# Side-chain replacements in a minibinder against a GspF domain

The surface covered by this binder is a helical face of a type II secretion system GspF domain-containing protein from Chloroflexota, where leucines, a valine and a phenylalanine lie among charged and polar residues. The minibinder has 77 residues and meets this face with helices 1 and 3.

Target sequence: MNEQTHAQLVANQIPEFLHLMEVSLRSGYNVSQCLEIAVKDMSGPMTTEVQLVLAEAKAGVPLLQAFDNWLSRCPSLDLDLTVATIHEQMEAGGNLANKFQFVAQVLPKLKRVG

Starting design: SKAMYIEALKNVVRRALEELAAFRPTPGQRRAIADLQRQFGGILDDLNEPGLTDADVDAIEDKLPAAITRAFAVVHQ

A model of the two together, with the target as the first chain:
Amino acid sequence: MNEQTHAQLVANQIPEFLHLMEVSLRSGYNVSQCLEIAVKDMSGPMTTEVQLVLAEAKAGVPLLQAFDNWLSRCPSLDLDLTVATIHEQMEAGGNLANKFQFVAQVLPKLKRVG
Amino acid sequence: SKAMYIEALKNVVRRALEELAAFRPTPGQRRAIADLQRQFGGILDDLNEPGLTDADVDAIEDKLPAAITRAFAVVHQ
Repeated sequence: MNEQTHAQLVANQIPEFLHLMEVSLRSGYNVSQCLEIAVKDMSGPMTTEVQLVLAEAKAGVPLLQAFDNWLSRCPSLDLDLTVATIHEQMEAGGNLANKFQFVAQVLPKLKRVG
Repeated sequence: SKAMYIEALKNVVRRALEELAAFRPTPGQRRAIADLQRQFGGILDDLNEPGLTDADVDAIEDKLPAAITRAFAVVHQ
């Protein structure tokens, strides 16, 4: 196995990130607050990336655009499904926590996917 | 958007099919691999149907975790 890329290291942390987002959302926090909790409670390259998303949001970048920017920095199957889920649920007003639970169930099993 | 999400789901299913196609099964694994290929192919066909409702997508999603778990177990034995 060769050294993993930054994008792959971030992708490996996506299931943990989604679980933390799910729990935080179910506790009543909004998405931005959930991201702050993730930065506090996680470590490694995920915190670097989520800190960039939060910094863009604080600077006035729409949150969905900040997620798109994250995907551009770290393309992977895992993050692609995550960002698509966020777009769909925030636009439709659905249950984001339930969708994050589902996505976390389908991603870890396909390690070679990215 | 719903279209964006469905396309992302298709990519997950396509990747599972790619992993299954690249896997070299033992004789004892051949039936399981063929069954998984049929199952993921069916899920992909369902996702390709025009005019999917939210309920249609939910029904398709219900099939994915078990199929992914089985594929992982066979490929990583």

At the start, binder helix 1 lies across target L77, L81, H87 and their neighbors, while helix 3 covers target K99, F102, V106, K109 and L110. Each candidate makes one replacement in the reference, meaning the best design so far. All structures and effects on binding are computed predictions, and none is measured.

## Candidate 1: V12L

Binder V12, in helix 1, rests against target L77 and L110. The model says that leucine here greatly weakens the interface. L12 keeps target L110 but trades L77 for L107, and binder L9 loses target L81. The extra carbon may be too much for the space, shifting how helix 1 sits.

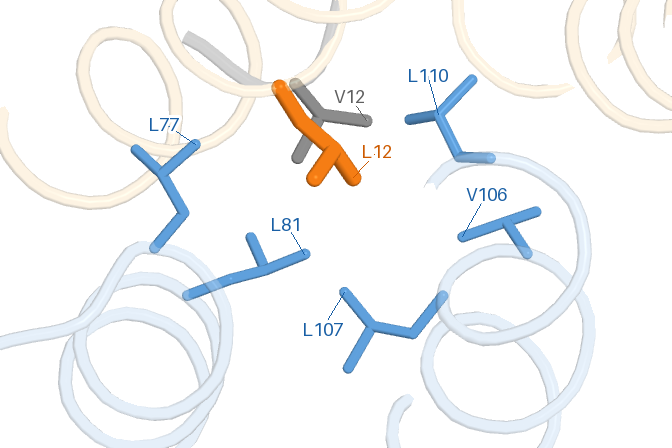
V12L is shown with the old side chain gray, the new one orange, and target L77, L81, V106, L107 and L110 blue. Throughout, dashed lines are the polar contacts of just the one model drawn; the text goes by what most predictions agree on, which may be fewer bonds.

## Candidate 2: E61M

In helix 3, binder E61 forms a salt bridge with target K99 and lies against F102. Methionine is predicted to weaken binding sharply. M61 retains the F102 contact, while target K99 pairs with binder D58 instead. A purely nonpolar side chain may be a poor neighbor for that lysine.

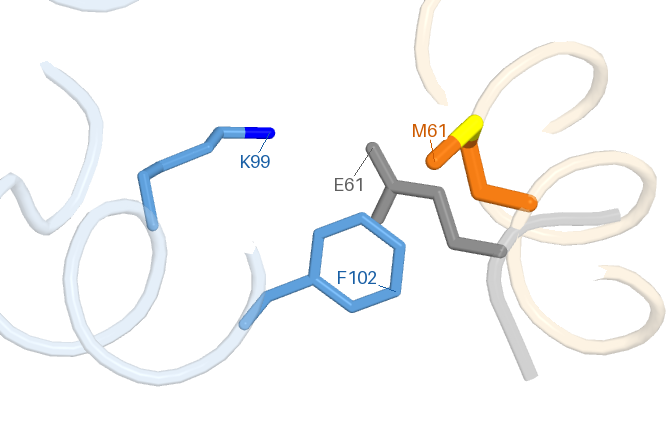
E61M is shown beside target K99 and F102.

## Candidate 3: A16P

Binder A16, in helix 1, only grazes target L110. Relative to the reference, proline seems to disfavor complex formation in the model. P16 makes fuller contact with target L110 and reaches V113, though binder P65 loses target F102. Proline lacks the backbone hydrogen-bond donor that a helix uses, so local strain may outweigh the added packing.

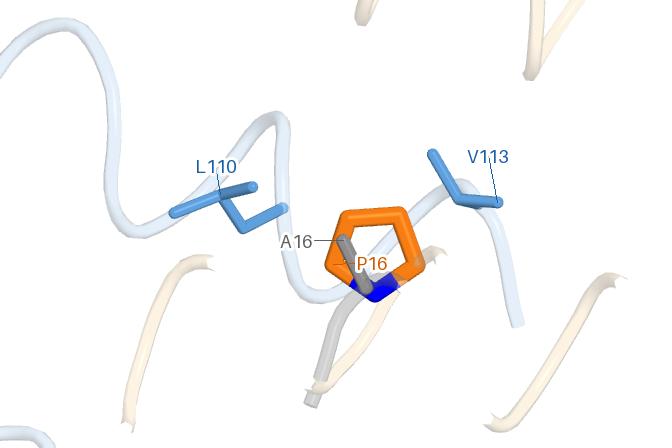
A16P is shown with target L110 and V113.

## Candidate 4: L64I

Binder L64, in helix 3, sits against target F102. According to the model, isoleucine leaves the interface about as strong as before. I64 merely brushes target V106, and binder Y5 and L9 lose target L81. New contacts may compensate: binder Y5 meets target A84, and binder N11 hydrogen-bonds to target D80. The replacement is not kept.

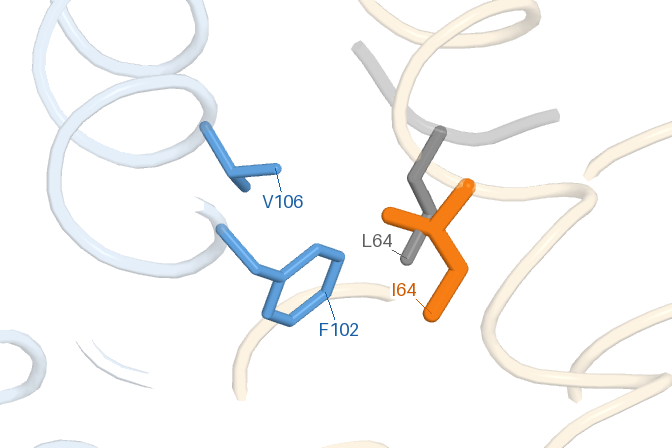
L64I is shown near target F102 and V106.

## Candidate 5: L64F

The same binder leucine, next to target F102, now becomes aromatic. L64F is predicted to weaken binding. F64 touches both F102 and V106 on the target, but neighboring binder P65 loses its contact with F102. The ring plausibly makes room for itself at the expense of the surrounding fit.

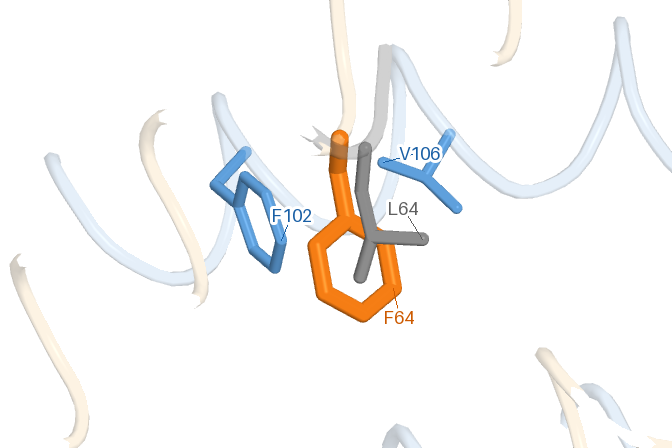
L64F is shown near target F102 and V106.

## Candidate 6: E19N

Binder E19, in helix 1, has no consistent partner on the target. Compared with the reference, asparagine seems to leave modelled complex formation unaffected. N19 hydrogen-bonds to the backbone of target L110 and V113 and leans on V113, while binder L9 loses target L81. Such bonds may do little more than replace bonds to water. The starting design remains the reference.

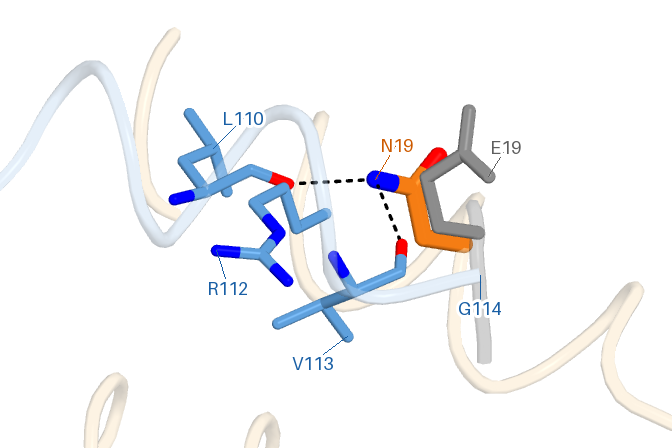
E19N is shown with target L110, R112, V113 and G114.

## Candidate 7: L9M

From helix 1, binder L9 spans target L81 and F102. The model says that methionine weakens the interface. M9 keeps only a glancing contact with L81, and nothing is gained elsewhere. Branched leucine probably fills this hydrophobic gap better than a slender, flexible chain.

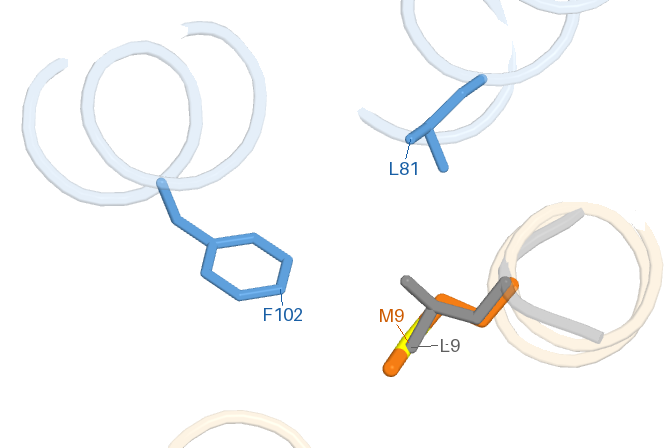
L9M is shown with target L81 and F102.

## Candidate 8: M4R

Binder M4, early in helix 1, lies against target H87. Arginine is predicted to strengthen binding, and M4R is carried forward as the new reference. R4 forms a salt bridge with target D68, contacts A84 and H87, and hydrogen-bonds to H87. Its long stem likely preserves methionine's packing while its charged tip adds polar partners. Elsewhere, binder D54 is no longer close to the like charge of target E88, and binder S1 loses its backbone hydrogen bond to target E91.

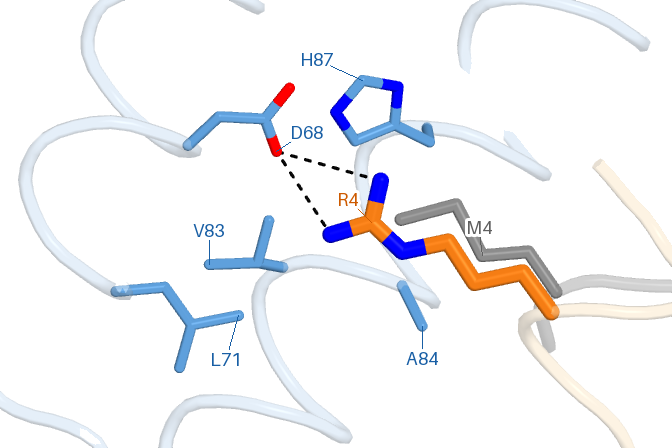
M4R is shown among target D68, L71, V83, A84 and H87.

## Candidate 9: E19A

In the M4R reference, binder E19 rests on target L110. Shortening it to alanine seems to leave predicted complex formation unaffected. A19 touches target V113, and binder R15 picks up L110. As with asparagine, the result suggests that little depends on this glutamate. E19A is not kept.

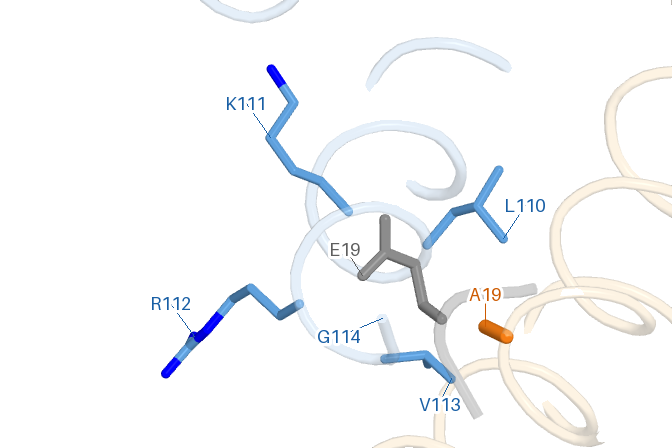
E19A is shown beside target residues L110 through G114.

## Candidate 10: F72A

Binder F72, in helix 3, lies against target K109. The model finds that alanine strengthens the interface, so M4R/F72A becomes the reference. A72 contacts target R112, binder R15 and E19 gain target L110 and V113 respectively, and binder S1 recovers its bond to target E91. Binder V12, however, loses target L77 and L81. Removing the bulky ring may let the binder settle more comfortably against the target's C-terminal end.

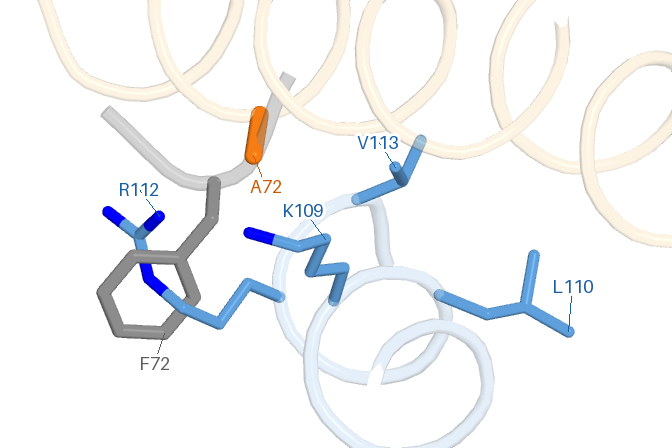
F72A is shown with target K109, L110, R112 and V113.

## Candidate 11: I68V

Binder I68, in helix 3, contacts target K109 and L110. Valine is expected to leave binding essentially unchanged and is not adopted. V68 meets target V106 instead. Binder helix 1 loses contacts with target L110, V113 and G114 but gains others with L77, D80 and L81, an exchange that may roughly balance.

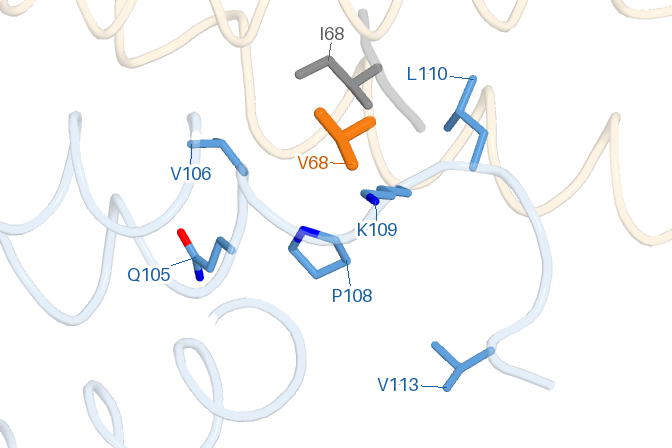
I68V is shown among target Q105, V106, P108, K109, L110 and V113.

## Candidate 12: K2P

Binder K2, at the beginning of helix 1, just brushes target E88. Against the reference, proline appears to make no difference to modelled complex formation. P2 is equally peripheral. Binder D54 moves away from target E88, and the reference's salt bridge between binder D58 and target K99 is lost. A helix's first turn generally accepts proline, which may explain the contrast with A16P.

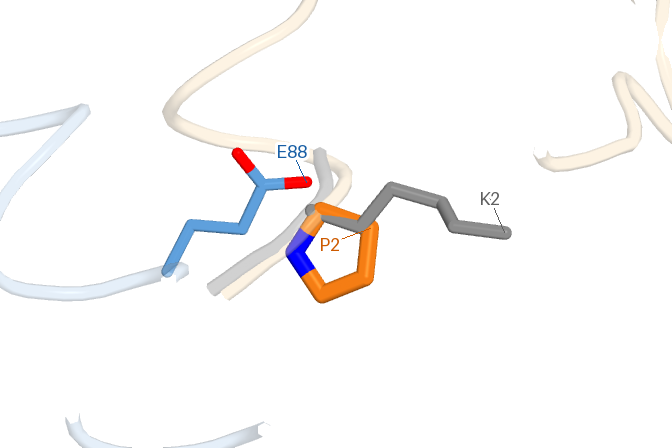
K2P is shown near target E88.

## Candidate 13: K2S

The reference still has K2, in marginal contact with target E88, and serine now takes its place. The model says that the interface holds at about the same strength. S2 skims E88, and the changes at binder D54 and D58 match those seen with proline. This side chain probably contributes little, and lysine stays.

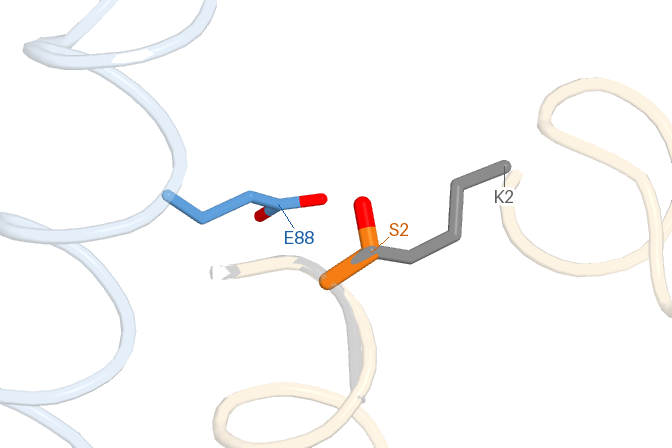
K2S is shown near target E88.

## Candidate 14: N11Y

Binder N11, in helix 1, lightly touches target L77 and D80. Tyrosine is predicted to weaken binding. Y11 lies against L77 and binder P65 gains target V106, but binder D58 loses target K99. That bridge also disappears without penalty in the K2 candidates, so the contacts do not readily explain the result.

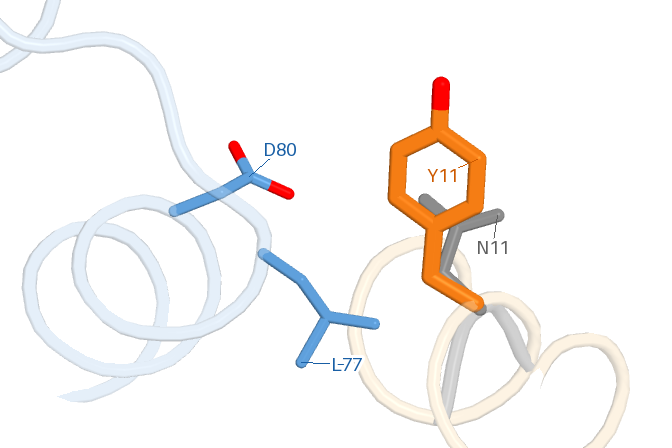
N11Y is shown with target L77 and D80.

## Candidate 15: E61Q

Binder E61 still pairs with target K99 and contacts F102. Relative to the reference, glutamine seems to leave computed complex formation unaffected. Q61 keeps F102 and hydrogen-bonds to K99, as binder Y5 now also does. A neutral polar group apparently serves as well as the charge here, but it is not carried forward.

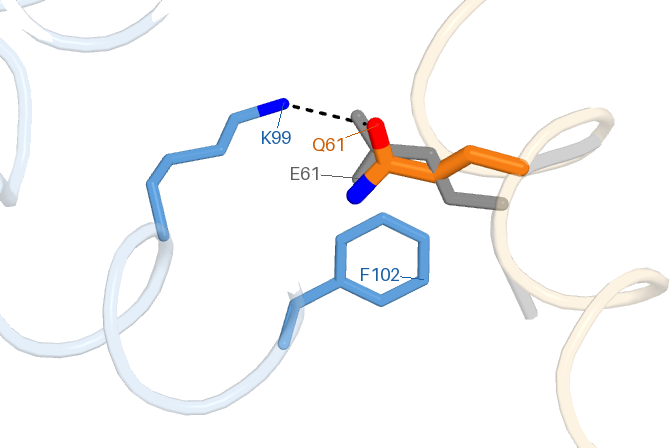
E61Q is shown beside target K99 and F102.

## Candidate 16: S1Y

Binder S1, in the loop before helix 1, makes a backbone hydrogen bond to target E91. In the model, tyrosine weakens the interface. Y1 loses that bond and only skims target E88, while binder D58 parts from target K99. The large ring may displace the terminus without finding a useful contact of its own.

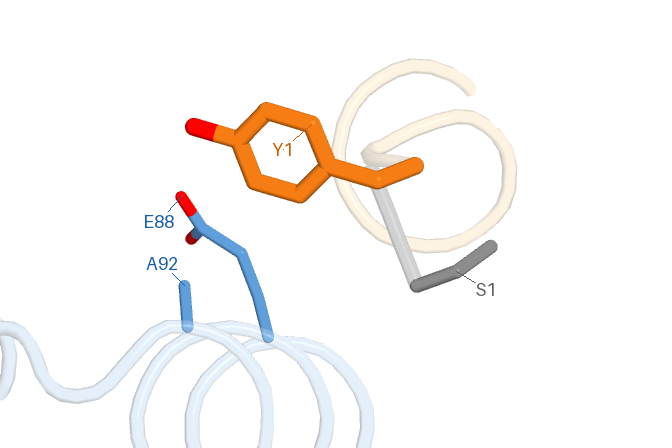
S1Y is shown near target E88 and A92, with the old binder laid onto the new pose.

## Candidate 17: E61K

Lysine reverses the charge of binder E61, the partner of target K99 and F102. Predicted binding is about unchanged, and the reference stands. K61 keeps F102, although the salt bridges from binder positions 58 and 61 to target K99 both disappear. Losing a bridge therefore cannot by itself explain E61M. The position may prefer a polar tip, or M4R/F72A may tolerate changes that the starting design does not.

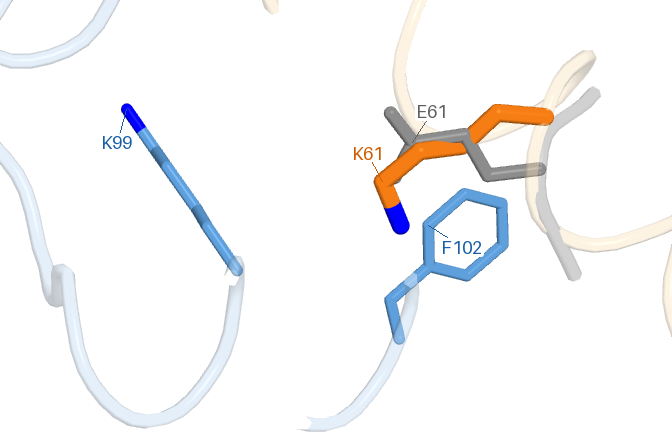
E61K is shown beside target K99 and F102.

## The resulting design: M4R/F72A

The best design overall is M4R/F72A. Its predicted binding is far better than that of the start, and its interface is modelled with confidence.

Final sequence: SKARYIEALKNVVRRALEELAAFRPTPGQRRAIADLQRQFGGILDDLNEPGLTDADVDAIEDKLPAAITRAAAVVHQ

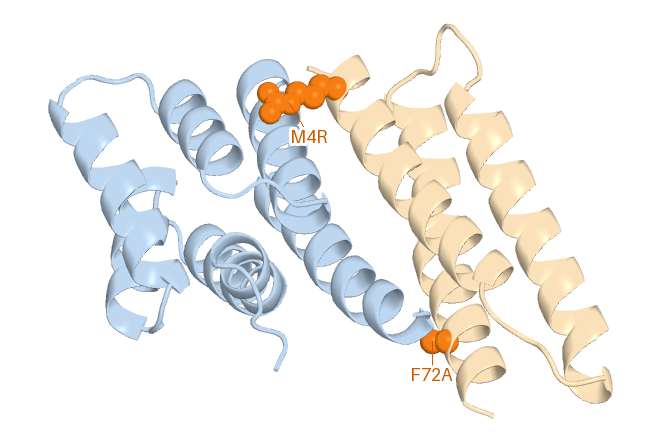
The whole final complex is shown with the target pale blue, the binder pale orange, and the side chains that differ from the start as orange spheres.

## What this target wants from a binder

The predictions favor a closely fitted hydrophobic center. Binder Y5 and A8 cover target L81, binder L9, E61 and P65 surround target F102, and binder R15 and I68 meet target L110. Of these, positions 5, 8, 15 and 65 are untested. Leucine is preferred to methionine at binder position 9, and valine strongly to leucine at 12. Medium-sized aliphatic residues suit 64 and 68.

Toward the ends of the interface, the predictions favor arginine at binder position 4, reaching target D68 and H87, and small alanine at 72, beside target R112. Binder position 61 accepts a long side chain with a polar tip, whether negative, neutral or positive. Positions 2 and 19 tolerate the replacements tried, without gain.

The predictions argue against added aromatic bulk at binder positions 1, 11 and 64, proline within helix 1 at 16, and methionine at 61, at least in the starting design. They give no reason to enlarge a side chain simply to touch more of the target.